Scientist: The target is an antibiotic biosynthesis monooxygenase from Hymenobacter: MKEDPRICLTVHYWAQSGRSAEVIAFLRMVALGNAQEPGMLDFQVYQAECDPHRILVYEVFVDQAGLDAHRASDHYDTYVRGGVFPLLRERTVEAYRPAFYQP

The starting binder is a nanobody, numbered sequentially along its chain: QVQLVEYGGGSVQAGGYLRLSCVASGSTDGIILYGWYRQAPGKERELVASIPIGGGTYYADSVKGRFTISRDNAKNTVYLQMNSLKPEDTAVYYCAAMSLGIGLKSYWGQGTQVTVSS

The predicted pose of the binder on its target:
């Protein structure tokens, strides 16, 4: 019985006042770059209804190597580190494994 | 169309300093981010510092506290002040500008060589 190797992340970004639209614009550029990553299975961006400065990113990678390649990519360096991070008050990341698979 | 030209590269001894300039020309209205990248021989290009158009800065861990990115809007120029230079900083330095649009749109300068001797 093989363990599911997928890695799921929830990333919470809290944008500085008035900077959430810019954060989302950079995340769109990340999504475009992600399309070239074979290890990226899902990438979804949500904005909290109660506070437009709170942004959730949900990501699924095929395995650890997929996540490592994502974090080493040019588009991650440029748009996440160089674009999103300067605009934040706070960020957190939590990692999960799939609890079950439903095709 | 955006054209970027780098200035200020050269040779310096370890512990020295250099200031790079990047002059942007053309249709710059859509740019959201300027950055400095570097590529050493046999290594992949890496982001060194960036400055979003609306403000804020980012620095790679290897250069924090030594390098400063800044921008002069009136001159359409981005600067990289490099202090306490180390032989490991030896690379070709590229200015880049990233634009909003359909797809990824990036503009790159030709690069300027920085050589730090021990």

Colleague: The structures and every rise or fall in binding are computed predictions, with no measurement to confirm them.

Scientist: What happens with P52W+G56L+G103K, in the binder's CDR2 and CDR3 loops?

Colleague: Predicted affinity falls sharply. P52 originally rests on the target's P86 and L87, while G56 and G103 only graze the target. The variant has no reliable pose. Larger side chains may crowd the interface, but their effects can't be separated.

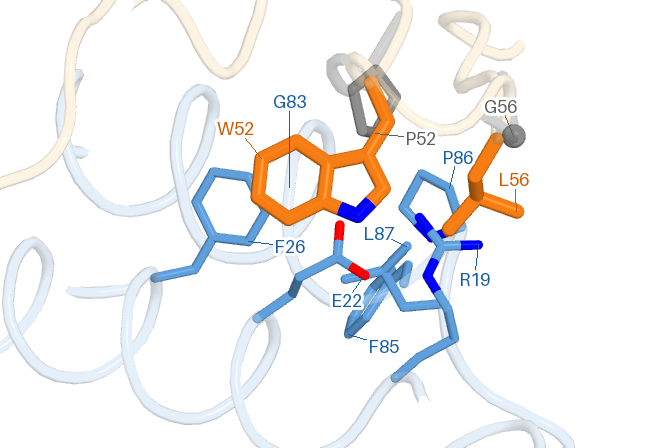
P52W and G56L overlaid on the earlier pose near target F26, P86 and L87, with old side chains gray, new ones orange and target residues blue. The close-ups each come from a single predicted structure, whose polar contacts are dashed; the text goes by what most predictions agree on, which may be fewer bonds.

Scientist: And Y58K alone, in CDR2?

Colleague: It brings a large fall in predicted affinity. The tyrosine lies against target R81, G82 and P86, and with lysine the binder can't be placed confidently. Losing the broad ring probably matters, and a positive charge near R81 may add to the cost.

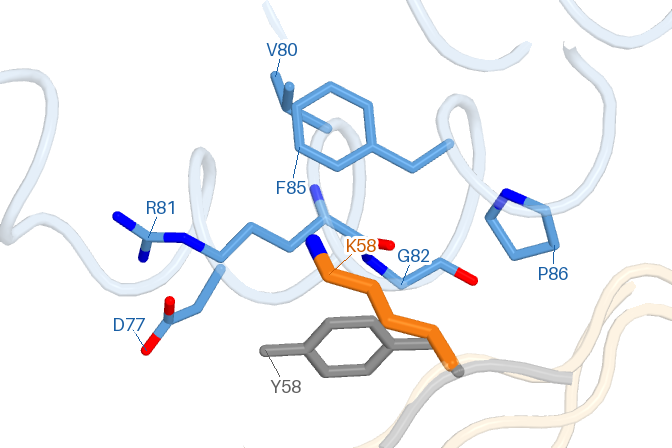
Y58K superimposed on the earlier pose, beside target R81, G82 and P86.

Scientist: What about I32V+S50R+P52N, across CDR1 and CDR2?

Colleague: Predicted affinity drops steeply, and the pose becomes uncertain. In the running best, binder I32 touches target F26, S50 hydrogen-bonds to the backbone of target G82, and P52 meets target P86 and L87. Any of these contacts could suffer.

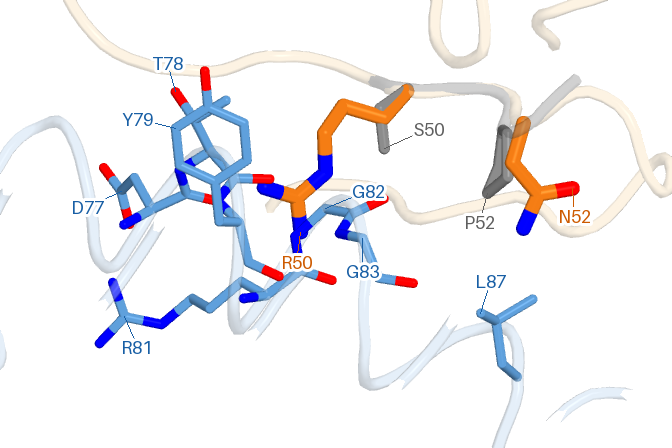
P52N and S50R laid onto the earlier pose, with target R81, G82 and L87.

Scientist: How does I32L+L33I+L104S fare, in CDR1 and CDR3?

Colleague: Predicted affinity is far lower, with no dependable pose. The original side chains together cover target F26, G82, M29 and Y79. Reshaping two and making the third small and polar plausibly spoils the fit to this largely hydrophobic surface.

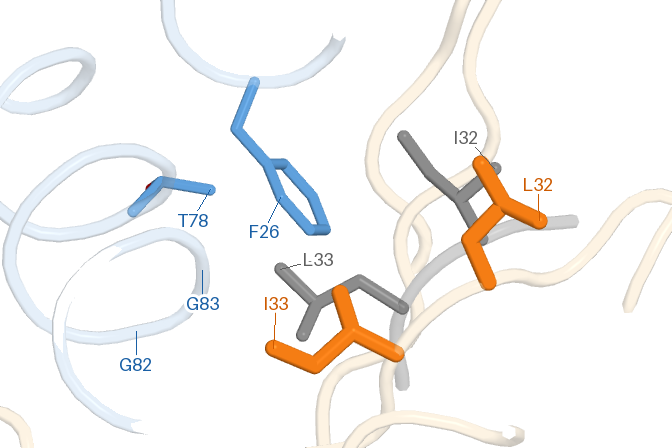
L33I and I32L near target F26, T78 and G82.

Scientist: Suppose the only mutation is L100F, in CDR3?

Colleague: Predicted affinity falls. Leucine just brushes target A25, whereas phenylalanine lies against target R28 and M29. That looks like added packing, so the contacts don't explain the loss.

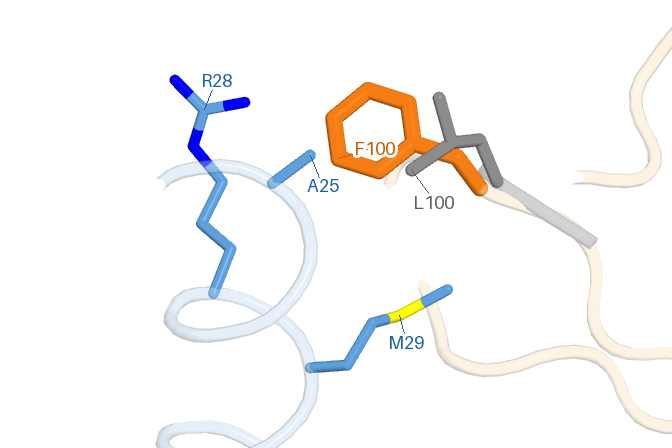
L100F with target A25, R28 and M29.

Scientist: Back in CDR2, what does Y58L do?

Colleague: It lowers predicted affinity greatly and leaves no trustworthy pose. Leucine is uncharged, so lysine's charge can't account for both results here. Both replacements remove tyrosine's ring and hydroxyl, suggesting that the target surface at R81, G82 and P86 suits a flat aromatic partner.

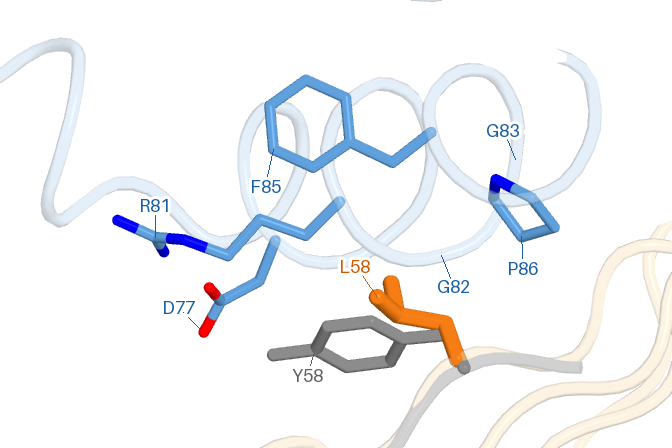
Y58L overlaid on the earlier pose near target R81, F85 and P86.

Scientist: And P52L, in the same loop?

Colleague: Predicted affinity is essentially unchanged. Leucine keeps proline's contacts with target P86 and L87 and also reaches F26. Another nonpolar side chain seems acceptable here, but the extra reach brings no clear benefit, so proline stays.

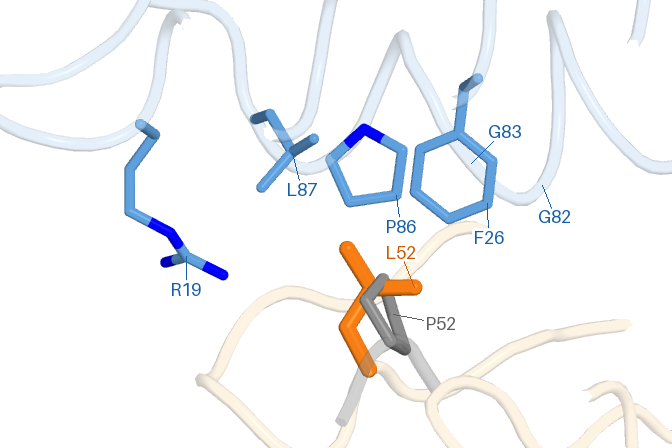
P52L beside target F26, P86 and L87.

Scientist: What comes of L33I+Y34V+M98A, in CDR1 and CDR3?

Colleague: A fall in predicted affinity. Binder residue 33 keeps target F26 but loses G82, and residue 98 keeps target Y79 but loses T78. Binder L104 also parts from Y79, while residue 34 has no steady contact either way. Thinner packing is a likely cause.

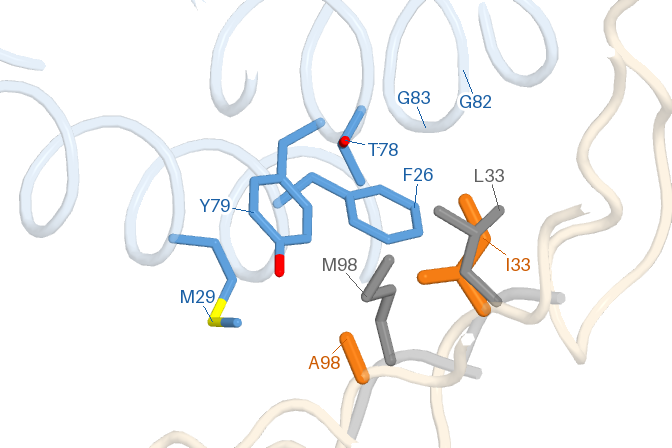
L33I and M98A with target F26, T78, Y79 and G82.

Scientist: What does CDR2's S50R do on its own?

Colleague: Predicted affinity plunges, and the binder has no convincing placement. Serine sits against target G82 and hydrogen-bonds to its backbone. Glycine allows a very close approach, which probably leaves no room for arginine. This mutation could be enough to explain the loss with I32V+S50R+P52N.

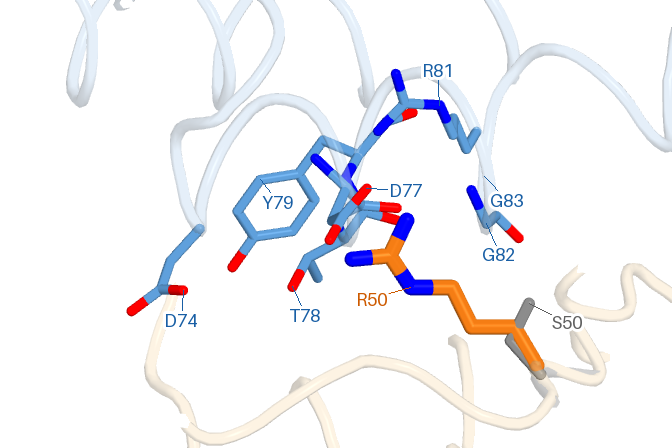
S50R placed on the earlier pose, among target D77, T78, R81 and G82.

Scientist: How about D29S+L33I+L104G, in CDR1 and CDR3?

Colleague: Predicted affinity falls a long way, with no reliable pose to inspect. Binder D29 has no steady contact to lose, but L33 touches target F26 and G82, and L104 covers target M29 and Y79. Glycine removes that last side chain and may loosen the loop, though its share is unknown.

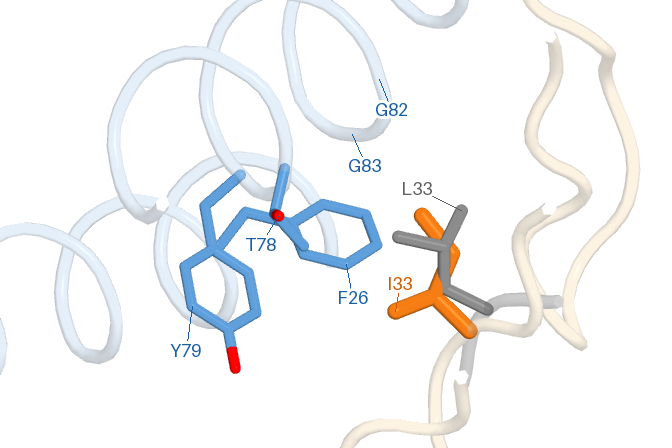
L33I near target F26, Y79 and G82.

Scientist: And S50L+P52Y+L104W, in CDR2 and CDR3?

Colleague: The fall in predicted affinity is large, and the pose is unresolved. Leucine lacks the hydroxyl that serine offers target G82, while tyrosine and tryptophan add bulk where the binder already meets the target. Crowding is a reasonable guess.

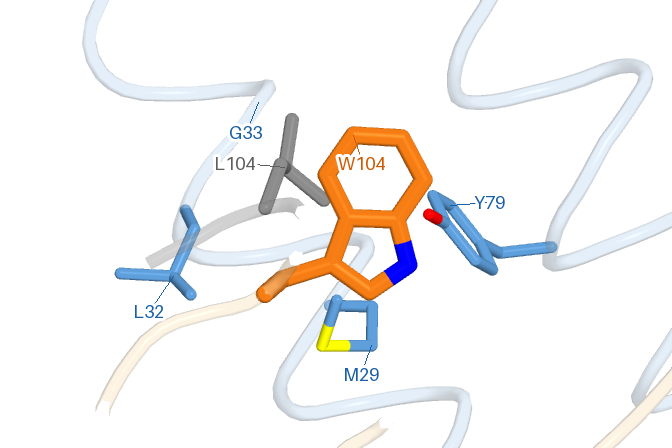
L104W superimposed on the earlier pose near target M29, L32 and Y79.

Scientist: What follows from G56D, in CDR2?

Colleague: Predicted affinity rises, making this the running best. Glycine grazes target P86, and aspartate lightly touches both Q16 and P86. In the binder's framework, Y37 gains a hydrogen bond to the backbone of target T78 and W108 settles against the same residue, although CDR2's Y58 loses target R81. The benefit may come from a shift in how the binder sits, since aspartate itself touches so little.

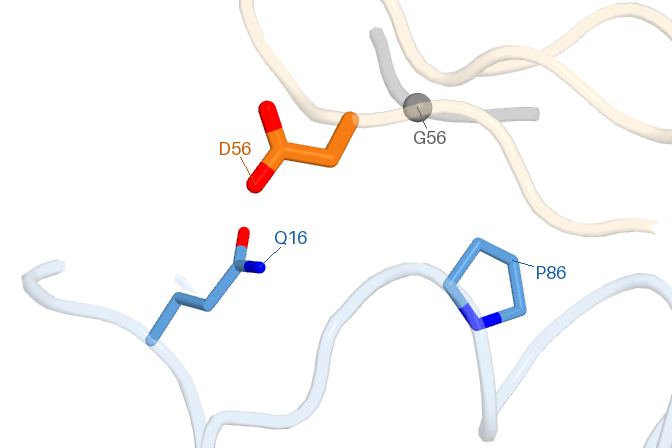
G56D with target Q16 and P86.

Scientist: With G56D carried forward, what does L33I+P52L+G103L do across the three loops?

Colleague: Predicted affinity drops far below the running best. Beforehand, binder L33 meets target G82, G83 and P86, P52 meets target P86 and L87, and G103 has no steady contact. Afterward the pose is uncertain. P52L was neutral in the starting design, which casts some suspicion on the other two or on the combination.

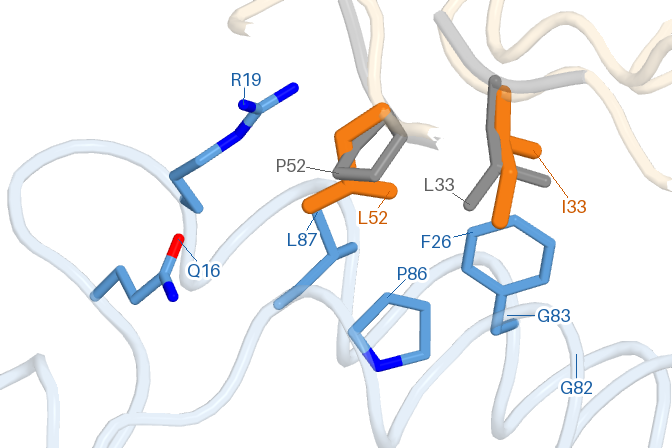
L33I and P52L overlaid on the earlier pose, with target G82, G83, P86 and L87.

Scientist: The next step is L100F+I102H+L104I, all in CDR3. How does it compare?

Colleague: Predicted affinity goes up, and this becomes the running best. Binder L100 by now touches target E22 and A25, and phenylalanine adds A21. I104 keeps leucine's contacts with target A25, F26 and M29 but gives up Y79, while residue 102 has no steady contact before or after. Binder L33 trades target G82 for F26, and Y58 regains target R81.

Broader coverage of the target helix around A25 may help. But L100F alone lowered predicted affinity in the starting design, where it met R28 and M29, so no single mutation gets the credit.

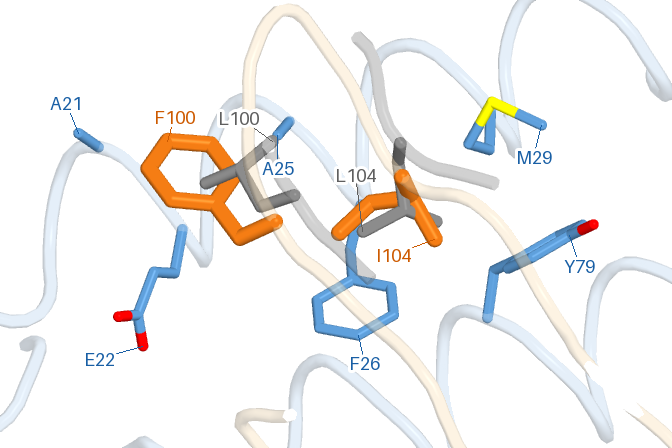
L104I and L100F beside target A21, E22, A25, F26 and M29.

Scientist: Keeping those, what about P52L+S99V+G103L, in CDR2 and CDR3?

Colleague: Predicted affinity falls heavily. Binder residue 52 extends from target P86 to R19 and L87, L103 makes new contact with target R28 and M29, and residue 99 still has no steady partner. However, binder L33 loses target F26 and G83. The new contacts may come at the expense of more valuable ones.

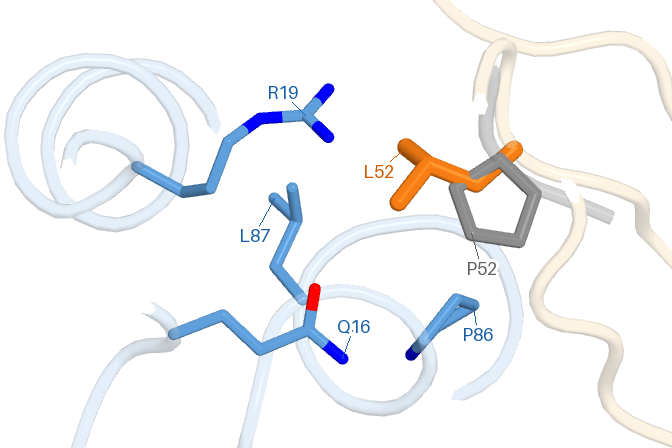
P52L near target R19, P86 and L87.

Scientist: And L33I+G103L+K105F, in CDR1 and CDR3?

Colleague: Much lower predicted affinity, without a credible pose. Of the original residues, only L33 steadily touches the target, at F26 and G83. Isoleucine branches closer to the backbone and may fit poorly there, or the other mutations may reshape CDR3.

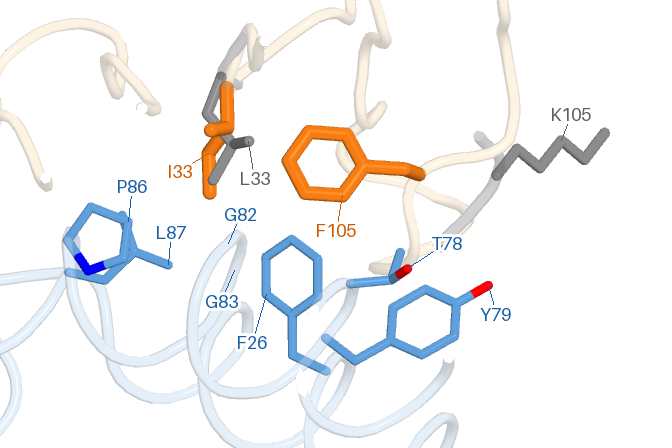
L33I and K105F laid onto the earlier pose, with target F26, Y79 and G83.

Scientist: What does L33I+P52L+I104S give, with one mutation in each loop?

Colleague: A steep fall in predicted affinity, and no settled pose. Binder L33 and P52 normally meet target F26, G83 and P86, while I104 covers target A25, F26 and M29. Serine is probably a poor substitute on that nonpolar patch, though this step doesn't isolate it.

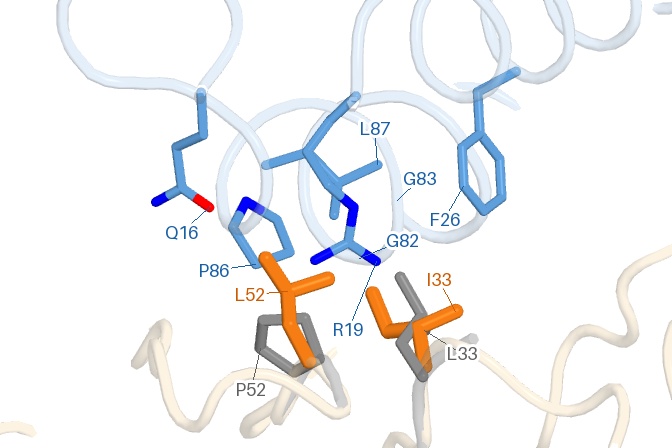
L33I and P52L superimposed on the earlier pose near target F26, G83 and P86.

Scientist: Which design is best overall?

Colleague: The one carrying G56D+L100F+I102H+L104I, with predicted affinity far above the start and a confidently modelled interface: QVQLVEYGGGSVQAGGYLRLSCVASGSTDGIILYGWYRQAPGKERELVASIPIGGDTYYADSVKGRFTISRDNAKNTVYLQMNSLKPEDTAVYYCAAMSFGHGIKSYWGQGTQVTVSS

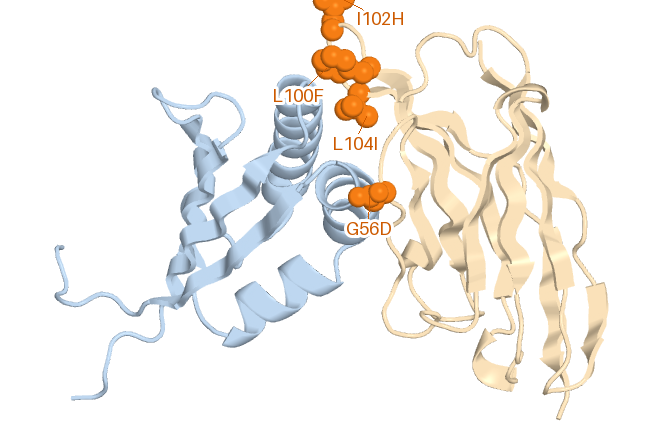
The whole final complex, with the target pale blue, the binder pale orange and side chains that differ from the start as orange spheres.

Scientist: So what does this target want from a binder?

Colleague: The predictions favor nonpolar side chains against the target's helical A21, E22, A25, F26 and M29, supplied by binder I32, L33, M98, F100 and I104. Along target R81 to P86, they favor a small hydrogen-bonding serine at binder position 50, an aromatic tyrosine at 58 and proline at 52, where leucine is tolerated alone. They also favor aspartate over glycine at 56, and the three CDR3 mutations as a set.

The framework takes part in the model too, with Y37 and W108 on target T78, L47 on target R81 and G82, and R45 in a salt bridge with target D74, though no step varies these.

The clearest things to avoid are arginine at binder position 50 and lysine or leucine at 58. Combinations that include L33I, enlarge G103, or put serine, glycine or tryptophan at 104 also lower predicted affinity, but none of those mutations is tested alone.